The target was a glycoside hydrolase family 16 protein from the Terrabacteria group. The site comprised mainly loops and adjoining strands, including the stretches from Gly36 to His43, Val85 to Gln94 and Asp120 to Leu123.

Target sequence: MPLGDIPGWHQVFTEDFETAVPVGSFPGTVYASRWGVYPDGRHDTSGHGTYYPSRVLSVSHGVLNMYLHTEIINGAAVHMVSAPVAHLPALEGQPYGRYSVRFRADPVAGYKTAWLLWPDSGLWPAEGEIDFPEGNLNGSIYAFMHYANPAGGQAAFRTGATYAGWHIATIDWQPGKVTFVLDGQLVGVSTTQVPANPMNYVLQTETQLSGGSPSNAAAGNVQVDWVVVYSRA

Starting binder, a 117-residue nanobody: QVQLQESGGGLVQAGGSLRLSCAASGSTVDGYIMGWYRQAPGKQRELVAVIVGDSTKYADSVKGRFTISRDNAKNTVYLQMDSLRPEDTAVYYCNARDVDFPKEAYWGQGTQVTVSS

The two are predicted to dock like this:
Amino acid sequence: MPLGDIPGWHQVFTEDFETAVPVGSFPGTVYASRWGVYPDGRHDTSGHGTYYPSRVLSVSHGVLNMYLHTEIINGAAVHMVSAPVAHLPALEGQPYGRYSVRFRADPVAGYKTAWLLWPDSGLWPAEGEIDFPEGNLNGSIYAFMHYANPAGGQAAFRTGATYAGWHIATIDWQPGKVTFVLDGQLVGVSTTQVPANPMNYVLQTETQLSGGSPSNAAAGNVQVDWVVVYSRA
Amino acid sequence: QVQLQESGGGLVQAGGSLRLSCAASGSTVDGYIMGWYRQAPGKQRELVAVIVGDSTKYADSVKGRFTISRDNAKNTVYLQMDSLRPEDTAVYYCNARDVDFPKEAYWGQGTQVTVSS
């Protein structure tokens, strides 16, 4: 995990998941100052999955585990996902930042990441959105910048990497410019209608947006080793 | 579901002051990131000030002139606007965002502020 400032950036958030917590206990007292979670029972974007942090999230062996799986509740299949929300008081009311995460996932069909910066205002697509890493867990990792434009539109970049190995994804978000970096390699740069309003940082997992529901037998982990966030110096 | 109603807008001369109020119902304001935004004609809506707990942040254009505050007993958020300038003329909107579910954001109807030179 990178520690300390870098040129142009103040480090304002670090998380290395060093304290173990079992399923049902995240964030708990250990993590609540740094993390919130989308509450149990809310439907995901496709409508086929349900956020269920109390059955998905744990910390063990220095990693956050997001166990994506299906449970039968009252005779119905519930495809369980989660979305930890970073508590970033130093960035409240301010746009921009540098966001780095070390992650991997099992290549489980039917599930995806959509880790994102989402506008604090909720004015979408007018204020835009920044997504990295995003993709189906059995496919390639992508980055997206949704234009700050009421008409919508986006820039999209394919990394060529898959989720099975450990990766470091970086969003470098400055006035007029978003840069995506994977494992020190440039993935893409977007300078068109770049978001300029404050955003939340969310480690959102979901069911796939196309191709229907996951199979009930599909199960596996998305894992996070560390997260670091910087404000502009 | 949170409902927000702004009040306190009006016409004021440059250098004057106004206090905007945002009354909330349906939930308490202390569970939300509360903010004031403004939108001038032909421009994008922009953040003016935000309050979370006891922490406040301001747009550079209003620092030192505007103060956001909260009264939990009245379930109300305020924007005190001092040393007003013609460029502060806009519709001012109150916004509430759930700290742990940012997809749920709520807006008031807005209140007009007009600063004459």
């Amino acid at each position: 995990m990178p520690l300390g400032d870098i040129p142009g950036w103040h480090q304002v958030f670090t998380e290395d998941f060093e304290t173990a917590v079992p399923v049902g206990s995240f964030p708990g007292t250990v993590y609540a100052s740094r993390w919130g979670v989308y509450p149990d029972g809310r439907h995901d974007t496709s409508g086929h999955g349900t956020y269920y942090p109390s059955r998905v999230l744990s910390v063990s062996h220095g990693v956050l585990n997001m166990y994506l799986h299906t449970e039968i509740i009252n005779g119905a299949a519930v495809h369980m996902v989660s979305a930890p929300v970073a508590h970033l008081p130093a960035l409240e009311g301010q746009p921009y930042g540098r966001y780095s995460v070390r992650f991997r996932a099992d290549p489980v069909a039917g599930y995806k990441t959509a880790w994102l910066l989402w506008p604090d205002s909720g004015l979408w697509p007018a204020e835009g959105e920044i997504d990295f890493p995003e993709g189906n867990l059995n496919g390639s990792i992508y980055a997206f910048m949704h234009y700050a434009n009421p008409a919508g539109g986006q820039a999209a970049f394919r990394t060529g990497a898959t989720y099975a190995g450990w990766h470091i994804a970086t969003i470098d978000w400055q006035p007029g410019k978003v840069t995506f970096v994977l494992d020190g390699q440039l993935v893409g740069v977007s300078t068109t209608q770049v978001p300029a309003n404050p955003m939340n940082y969310v480690l959102q997992t979901e069911t796939q947006l196309s191709g229907g529901s996951p199979s009930n037998a599909a199960a596996g982990n998305v894992q996070v080793d560390w997260v670091v966030v910087y404000s502009r110096a | 579901q949170v409902q927000l109603q702004e009040s306190g807008g009006g016409l004021v001369q440059a250098g004057g002051s106004l206090r905007l109020s945002c009354a909330a119902s349906g939930s308490t304001v202390d569970g939300y990131i509360m903010g004031w935004y403004r939108q001038a004609p032909g421009k994008q809506r922009e953040l003016v000030a935000v309050i979370v707990g006891d922490s406040t942040k301001y747009a550079d254009s209003v620092k030192g002139r505007f103060t956001i505050s909260r009264d939990n007993a009245k379930n109300t958020v305020y924007l005190q606007m001092d040393s007003l300038r013609p460029e502060d003329t806009a519709v001012y909107y109150c916004n509430a965002r759930d700290v742990d579910f940012p997809k749920e954001a709520y807006w008031g109807q807005g209140t007009q502020v007009t600063v004459s030179s």

Residues were numbered sequentially along each chain, without an antibody numbering scheme. All structures and effects on binding were computed, not measured. Each mutant carried one swap and was compared with the parent sequence, meaning the best design up to that point.

## Mutant 1: position 57

The predicted affinity conferred by aspartate in place of Lys57 trailed far behind that of the parent sequence. This CDR2 lysine had packed against the target's Glu92, whereas the mutant yielded no reliable model of the complex. A negative charge beside the glutamate may have been repulsive. Lysine was retained.

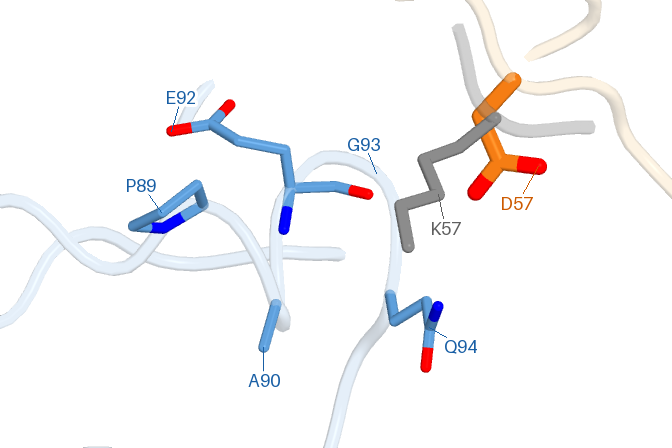
Aspartate (orange) in place of Lys57 (gray), with target residues Pro89, Ala90, Glu92, Gly93 and Gln94 (blue). Each close-up shows one of several predicted models, with close polar atoms joined by dashes; the text counts only contacts that most of the models share.

## Mutant 2: position 100

Computationally, the binder carrying glutamine in place of Asp100 bound less favorably than the parent sequence. The CDR3 aspartate had packed on the target's Gly36 and hydrogen-bonded to His87. The longer, neutral glutamine only grazed Val37, Tyr38, Pro39 and Val85 of the target. Contacts elsewhere were both gained and lost, but the missing histidine bond was a plausible cause of the decline. The swap was dropped.

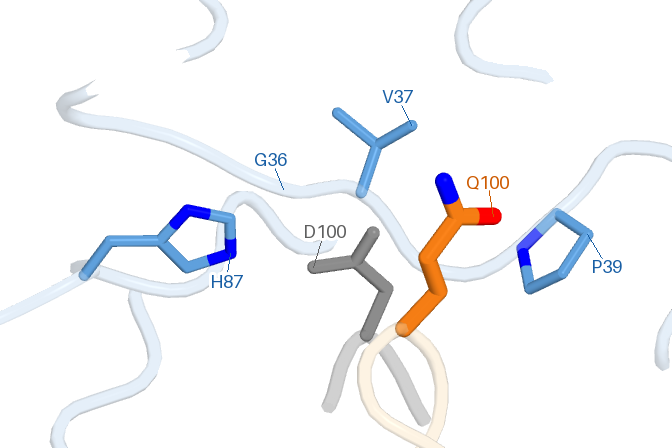
Glutamine in place of Asp100, with target residues Gly36, Val37, Pro39 and His87.

## Mutant 3: position 97

Serine in place of Arg97, in CDR3, did not appreciably alter the binder's predicted affinity. The arginine had formed a salt bridge with the target's Glu92, packed on Asp120 and Asn200, and hydrogen-bonded to the latter. Serine instead bonded to the Asp120 backbone, while the binder's Ile33 gained packing on Glu92 and its Leu47 lost packing on Gly93. The new contacts may have offset the losses. Arginine stayed.

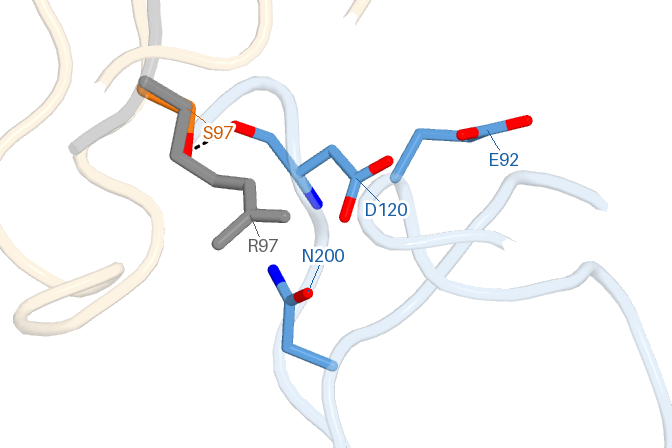
Serine in place of Arg97, with target residues Glu92, Asp120 and Asn200.

## Mutant 4: position 105

In terms of predicted binding, glycine in place of Ala105 made the binder far inferior to the parent sequence. The CDR3 alanine had only brushed the target's Asp120, Ser121 and Gly122, yet the mutant could not be placed on the target with confidence. Such light contacts did not explain the loss, although glycine's backbone freedom may have loosened the loop. The swap was discarded.

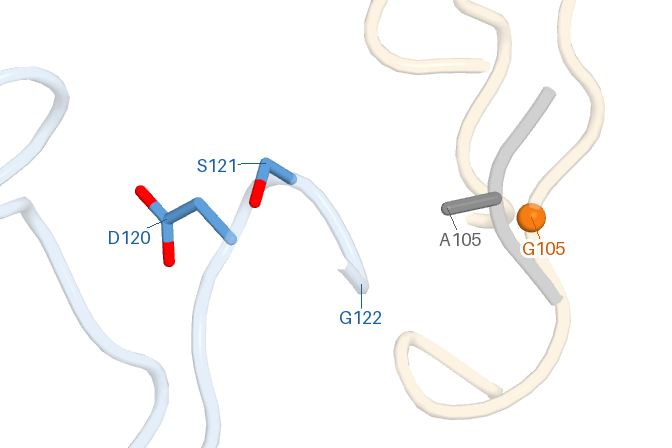
Glycine in place of Ala105, with target residues Asp120, Ser121 and Gly122.

## Mutant 5: position 104

The modelled affinity conferred by serine in place of Glu104 fell below that of the parent sequence. The CDR3 glutamate had formed a salt bridge with the target's Arg42, which the short, uncharged serine scarcely reached. New packing of the binder's Lys103 on the target's Trp118 apparently did not compensate for the lost charge pair. Glutamate was kept.

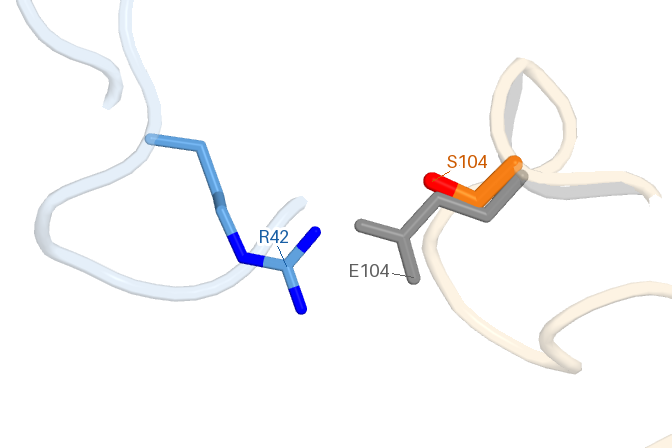
Serine in place of Glu104, with target residue Arg42.

## Mutant 6: position 52

Computationally, the binder carrying leucine in place of Val52 bound comparably to the parent sequence. The CDR2 valine had made marginal contact with the target's Glu92, and leucine made no persistent contact. The binder's Lys57 and Arg97 gained hydrogen bonds to the backbones of Glu92 and Asp120, respectively, and the backbone of its Pro102 bonded to Trp118. These additions brought no net benefit, and valine remained.

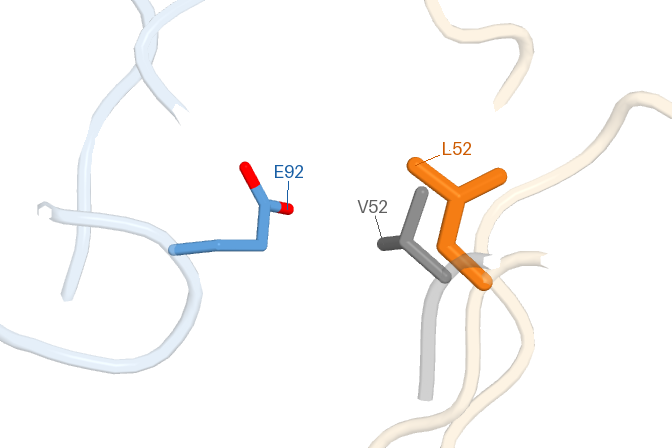
Leucine in place of Val52, with target residue Glu92.

## Mutant 7: position 103

Within CDR3, arginine in place of Lys103 left the predicted affinity essentially unchanged. The lysine had hydrogen-bonded to the target's Gln204. Arginine instead packed on Tyr38, bonded to Tyr51 and formed a salt bridge with Glu206. This polar region appeared to accommodate either long, positive side chain, so the swap was not adopted.

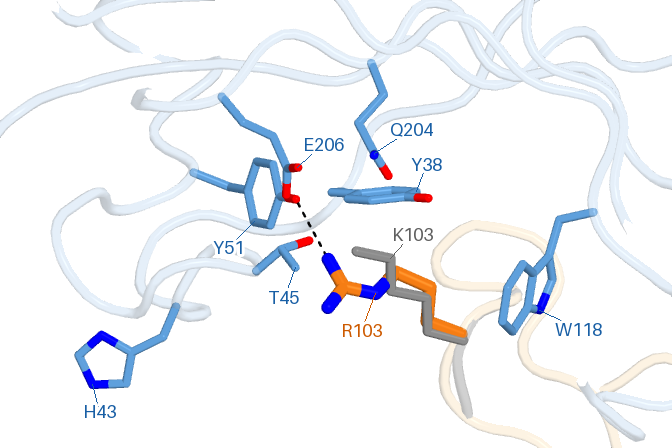
Arginine in place of Lys103, with target residues including Tyr38, Tyr51, Gln204 and Glu206.

## Mutant 8: position 100

For binding the target, threonine in place of Asp100 was predicted to make the binder much poorer than the parent sequence. No dependable pose emerged, so the fate of the aspartate's contacts with the target's Gly36 and His87 could not be followed. Threonine lacks the carboxylate and branches close to the backbone, and either difference may have disturbed the fit. Aspartate was retained.

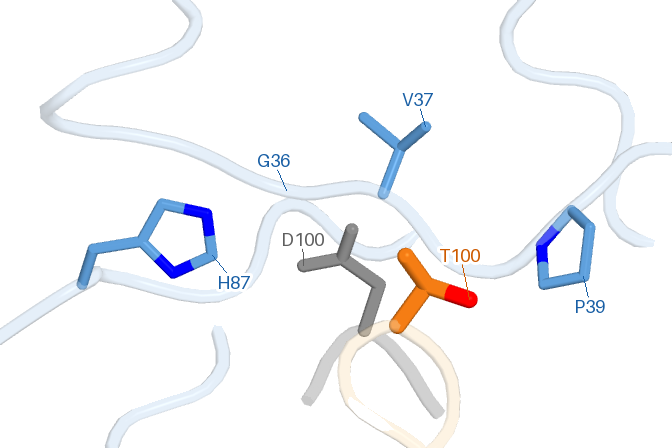
Threonine in place of Asp100, with target residues Gly36, Val37, Pro39 and His87.

## Mutant 9: position 100

The computed affinity conferred by glutamate in place of Asp100 trailed that of the parent sequence. Glutamate preserved the charge but exchanged the contacts with the target's Gly36 and His87 for a hydrogen bond to the Val37 backbone. The binder's Arg97 also gained a bond to the target's Asp120 backbone. Together with glutamine and threonine, this result suggested that the position required both a carboxylate and aspartate's short reach. The swap was set aside.

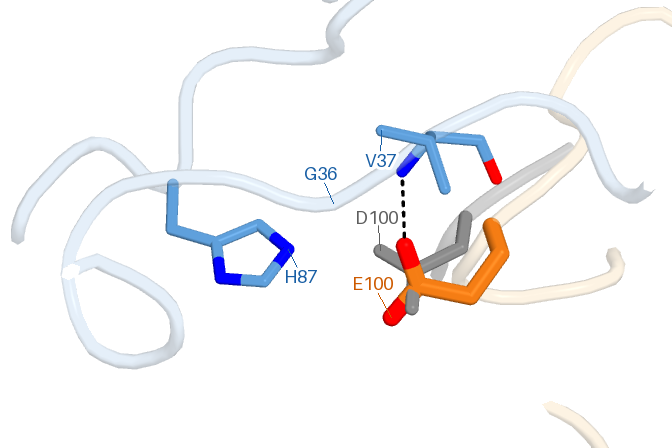
Glutamate in place of Asp100, with target residues Gly36, Val37 and His87.

## Mutant 10: position 101

Computationally, the binder carrying tyrosine in place of Phe101 bound more favorably than the parent sequence. Both rings packed on the target's Tyr38, Pro39 and Arg42 from this CDR3 position, and the binder's Lys103 lost its bond to Gln204. The contacts did not account for the gain, although a ring bearing a hydroxyl may have better suited this partly polar surface. This mutant became the parent sequence.

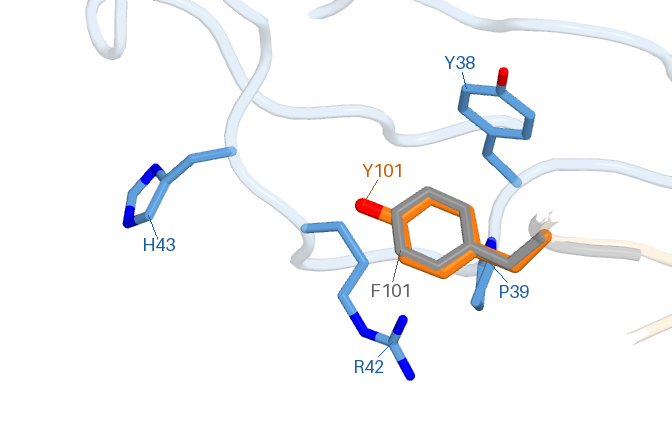
Tyrosine in place of Phe101, with target residues Tyr38, Pro39, Arg42 and His43.

## Mutant 11: position 99

Within the binder, arginine in place of Val99 increased the predicted affinity for the target. The CDR3 valine had lain just within reach of the target's Val85 and His87, whereas arginine packed on His87. Its greater length probably turned a glancing contact into a useful one. The swap was carried forward alongside Tyr101.

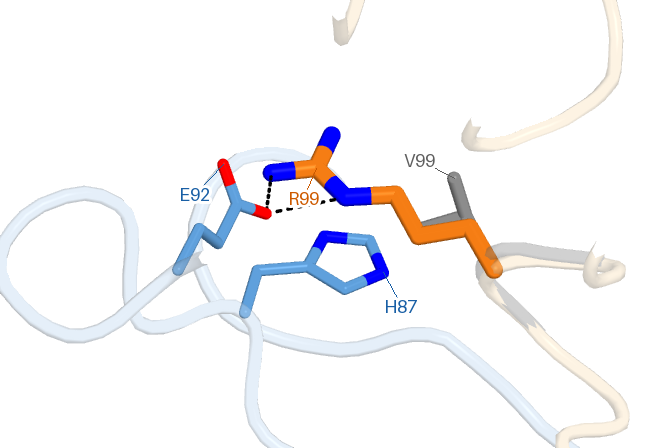
Arginine in place of Val99, with target residues His87 and Glu92.

## Mutant 12: position 98

In terms of modelled binding, proline in place of Asp98 left the binder on par with the parent sequence. Neither residue made lasting contact with the target from this CDR3 position. The binder's Lys103 lost a hydrogen bond to the target's Thr45, which it had acquired in the updated parent. The loop seemed to tolerate proline's rigidity without profiting from it, and aspartate stayed.

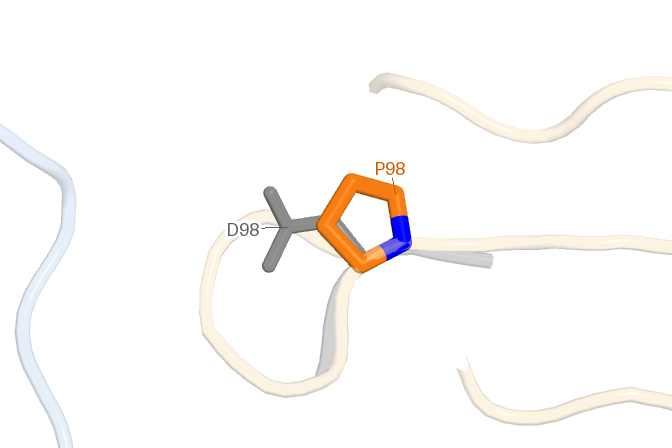
Proline in place of Asp98, with no target residue close enough to be drawn.

## Mutant 13: position 95

The expected affinity conferred by tyrosine in place of Asn95 roughly equalled that of the parent sequence. At the base of CDR3, the asparagine had skimmed the target's Asp120 and Ser121, and tyrosine only skimmed Asp120. The binder's Val50 gained packing on the target's Gly93, but the added ring apparently found no surface to cover. The swap was not kept.

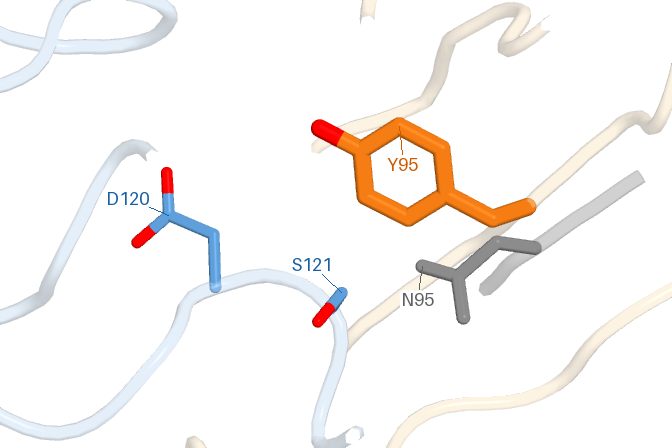
Tyrosine in place of Asn95, with target residues Asp120 and Ser121.

## Mutant 14: position 101

Computationally, the binder carrying serine in place of Tyr101 bound unfavorably compared with the parent sequence. Serine hydrogen-bonded to the target's Arg42 but gave up the ring's packing on Tyr38, Pro39 and Arg42. The binder's Lys103 also shifted from the target's Tyr38, Thr45 and Tyr51 to Trp118. A hydroxyl thus appeared insufficient without the aromatic ring, and tyrosine was retained.

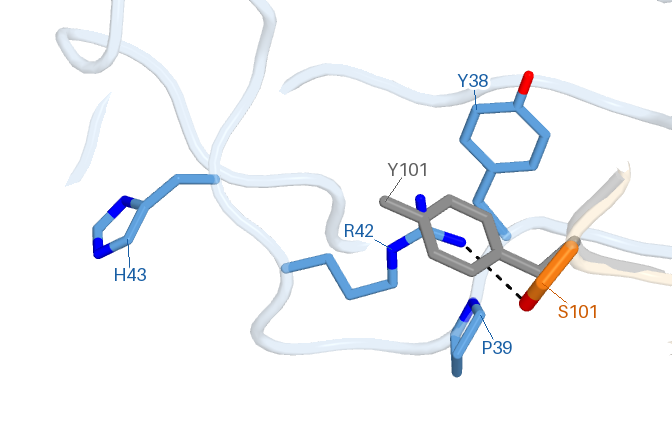
Serine in place of Tyr101, with target residues Tyr38, Pro39, Arg42 and His43.

## Mutant 15: position 97

Lysine in place of Arg97 had little effect on the binder's computed affinity. In this parent, the arginine formed a salt bridge with the target's Asp120, packed against it, and bonded to its backbone and to Asn200. Lysine preserved these contacts except the backbone bond and added packing on Asn200, while the binder's Pro102 gained packing on the target's Val85. Since serine had also been tolerated earlier, positive charge did not seem essential here. Arginine remained.

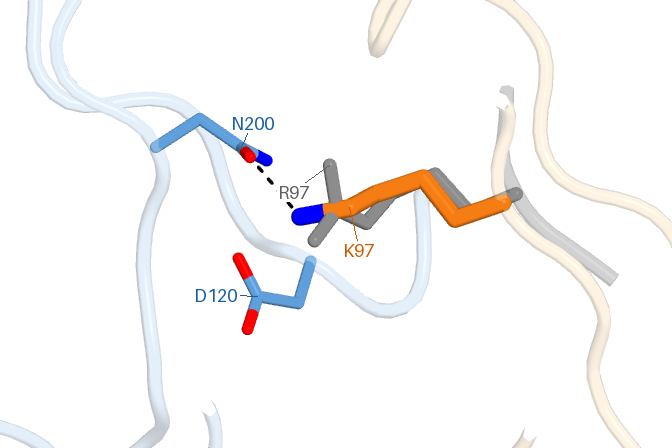
Lysine in place of Arg97, with target residues Asp120 and Asn200.

## Mutant 16: position 105

In predicted binding, serine in place of Ala105 put the binder about level with the parent sequence. The alanine had lightly touched the target's Ser121 and Gly122, and serine added a hydrogen bond to the Ser121 backbone. Meanwhile, the binder's Lys103 lost its bonds to the target's Thr45 and Tyr51 and its salt bridge with Glu206, possibly cancelling any benefit. The swap was not adopted.

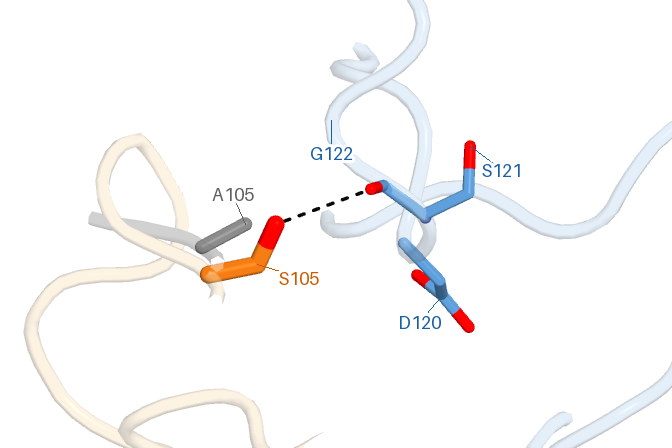
Serine in place of Ala105, with target residues Asp120, Ser121 and Gly122.

## Mutant 17: position 105

The predicted affinity conferred by threonine in place of Ala105 far exceeded that of the parent sequence. Like alanine, threonine only grazed the target's Ser121 and Gly122, now along with Asp120, so direct contacts did not explain the gain. Its branched side chain may have steadied CDR3, an inference consistent with the large loss for flexible glycine and the neutral result for unbranched serine. The swap was kept.

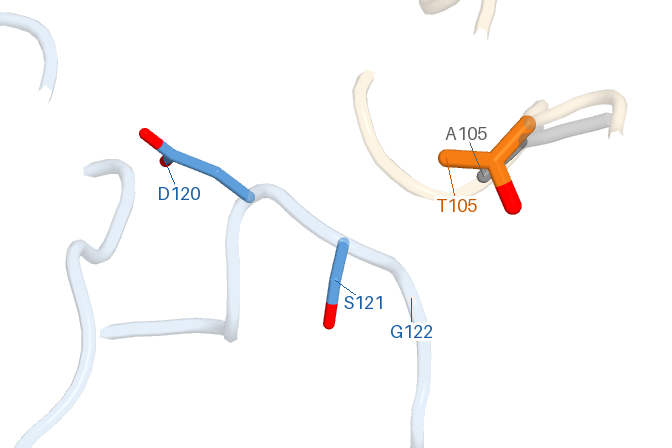
Threonine in place of Ala105, with target residues Asp120, Ser121 and Gly122.

## Final design and requirements of the site

The best design combined arginine in place of Val99, tyrosine in place of Phe101 and threonine in place of Ala105. It was predicted to bind far better than the starting nanobody, with a confidently modelled interface.

Final sequence: QVQLQESGGGLVQAGGSLRLSCAASGSTVDGYIMGWYRQAPGKQRELVAVIVGDSTKYADSVKGRFTISRDNAKNTVYLQMDSLRPEDTAVYYCNARDRDYPKETYWGQGTQVTVSS

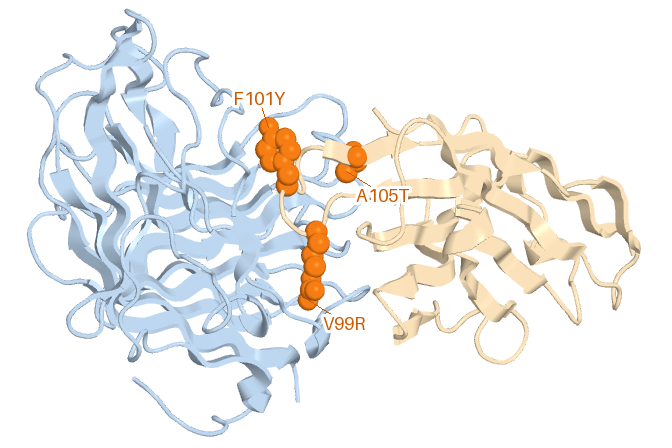
The final complex, with the target in pale blue, the binder in pale orange and the side chains that differ from the start as orange spheres.

CDR3 carried most of the interface. The predictions favored a long arginine at binder position 99 and a short aspartate at 100, both against the target's His87. They also favored an aromatic ring at 101, preferably tyrosine, over Tyr38, Pro39 and Arg42, an acidic side chain at 104 paired with Arg42, and threonine at 105. In CDR2, lysine was preferred to aspartate at 57, near the target's Glu92, and finally bonded to the Pro89 backbone.

Other binder contacts were present at both start and finish but were never varied. Pro102 packed on the target's Tyr38 and Asn200, the framework residues Tyr37, Arg45 and Trp107 covered Ser121 and Leu123, and Leu47 rested on Gly93. Positions 52, 95, 97, 98 and 103 tolerated the swaps tried without improving, even when new contacts appeared.

The predictions disfavored a negative charge at 57, every tested replacement of Asp100, serine in place of the ring at 101 or the acid at 104, and glycine at 105.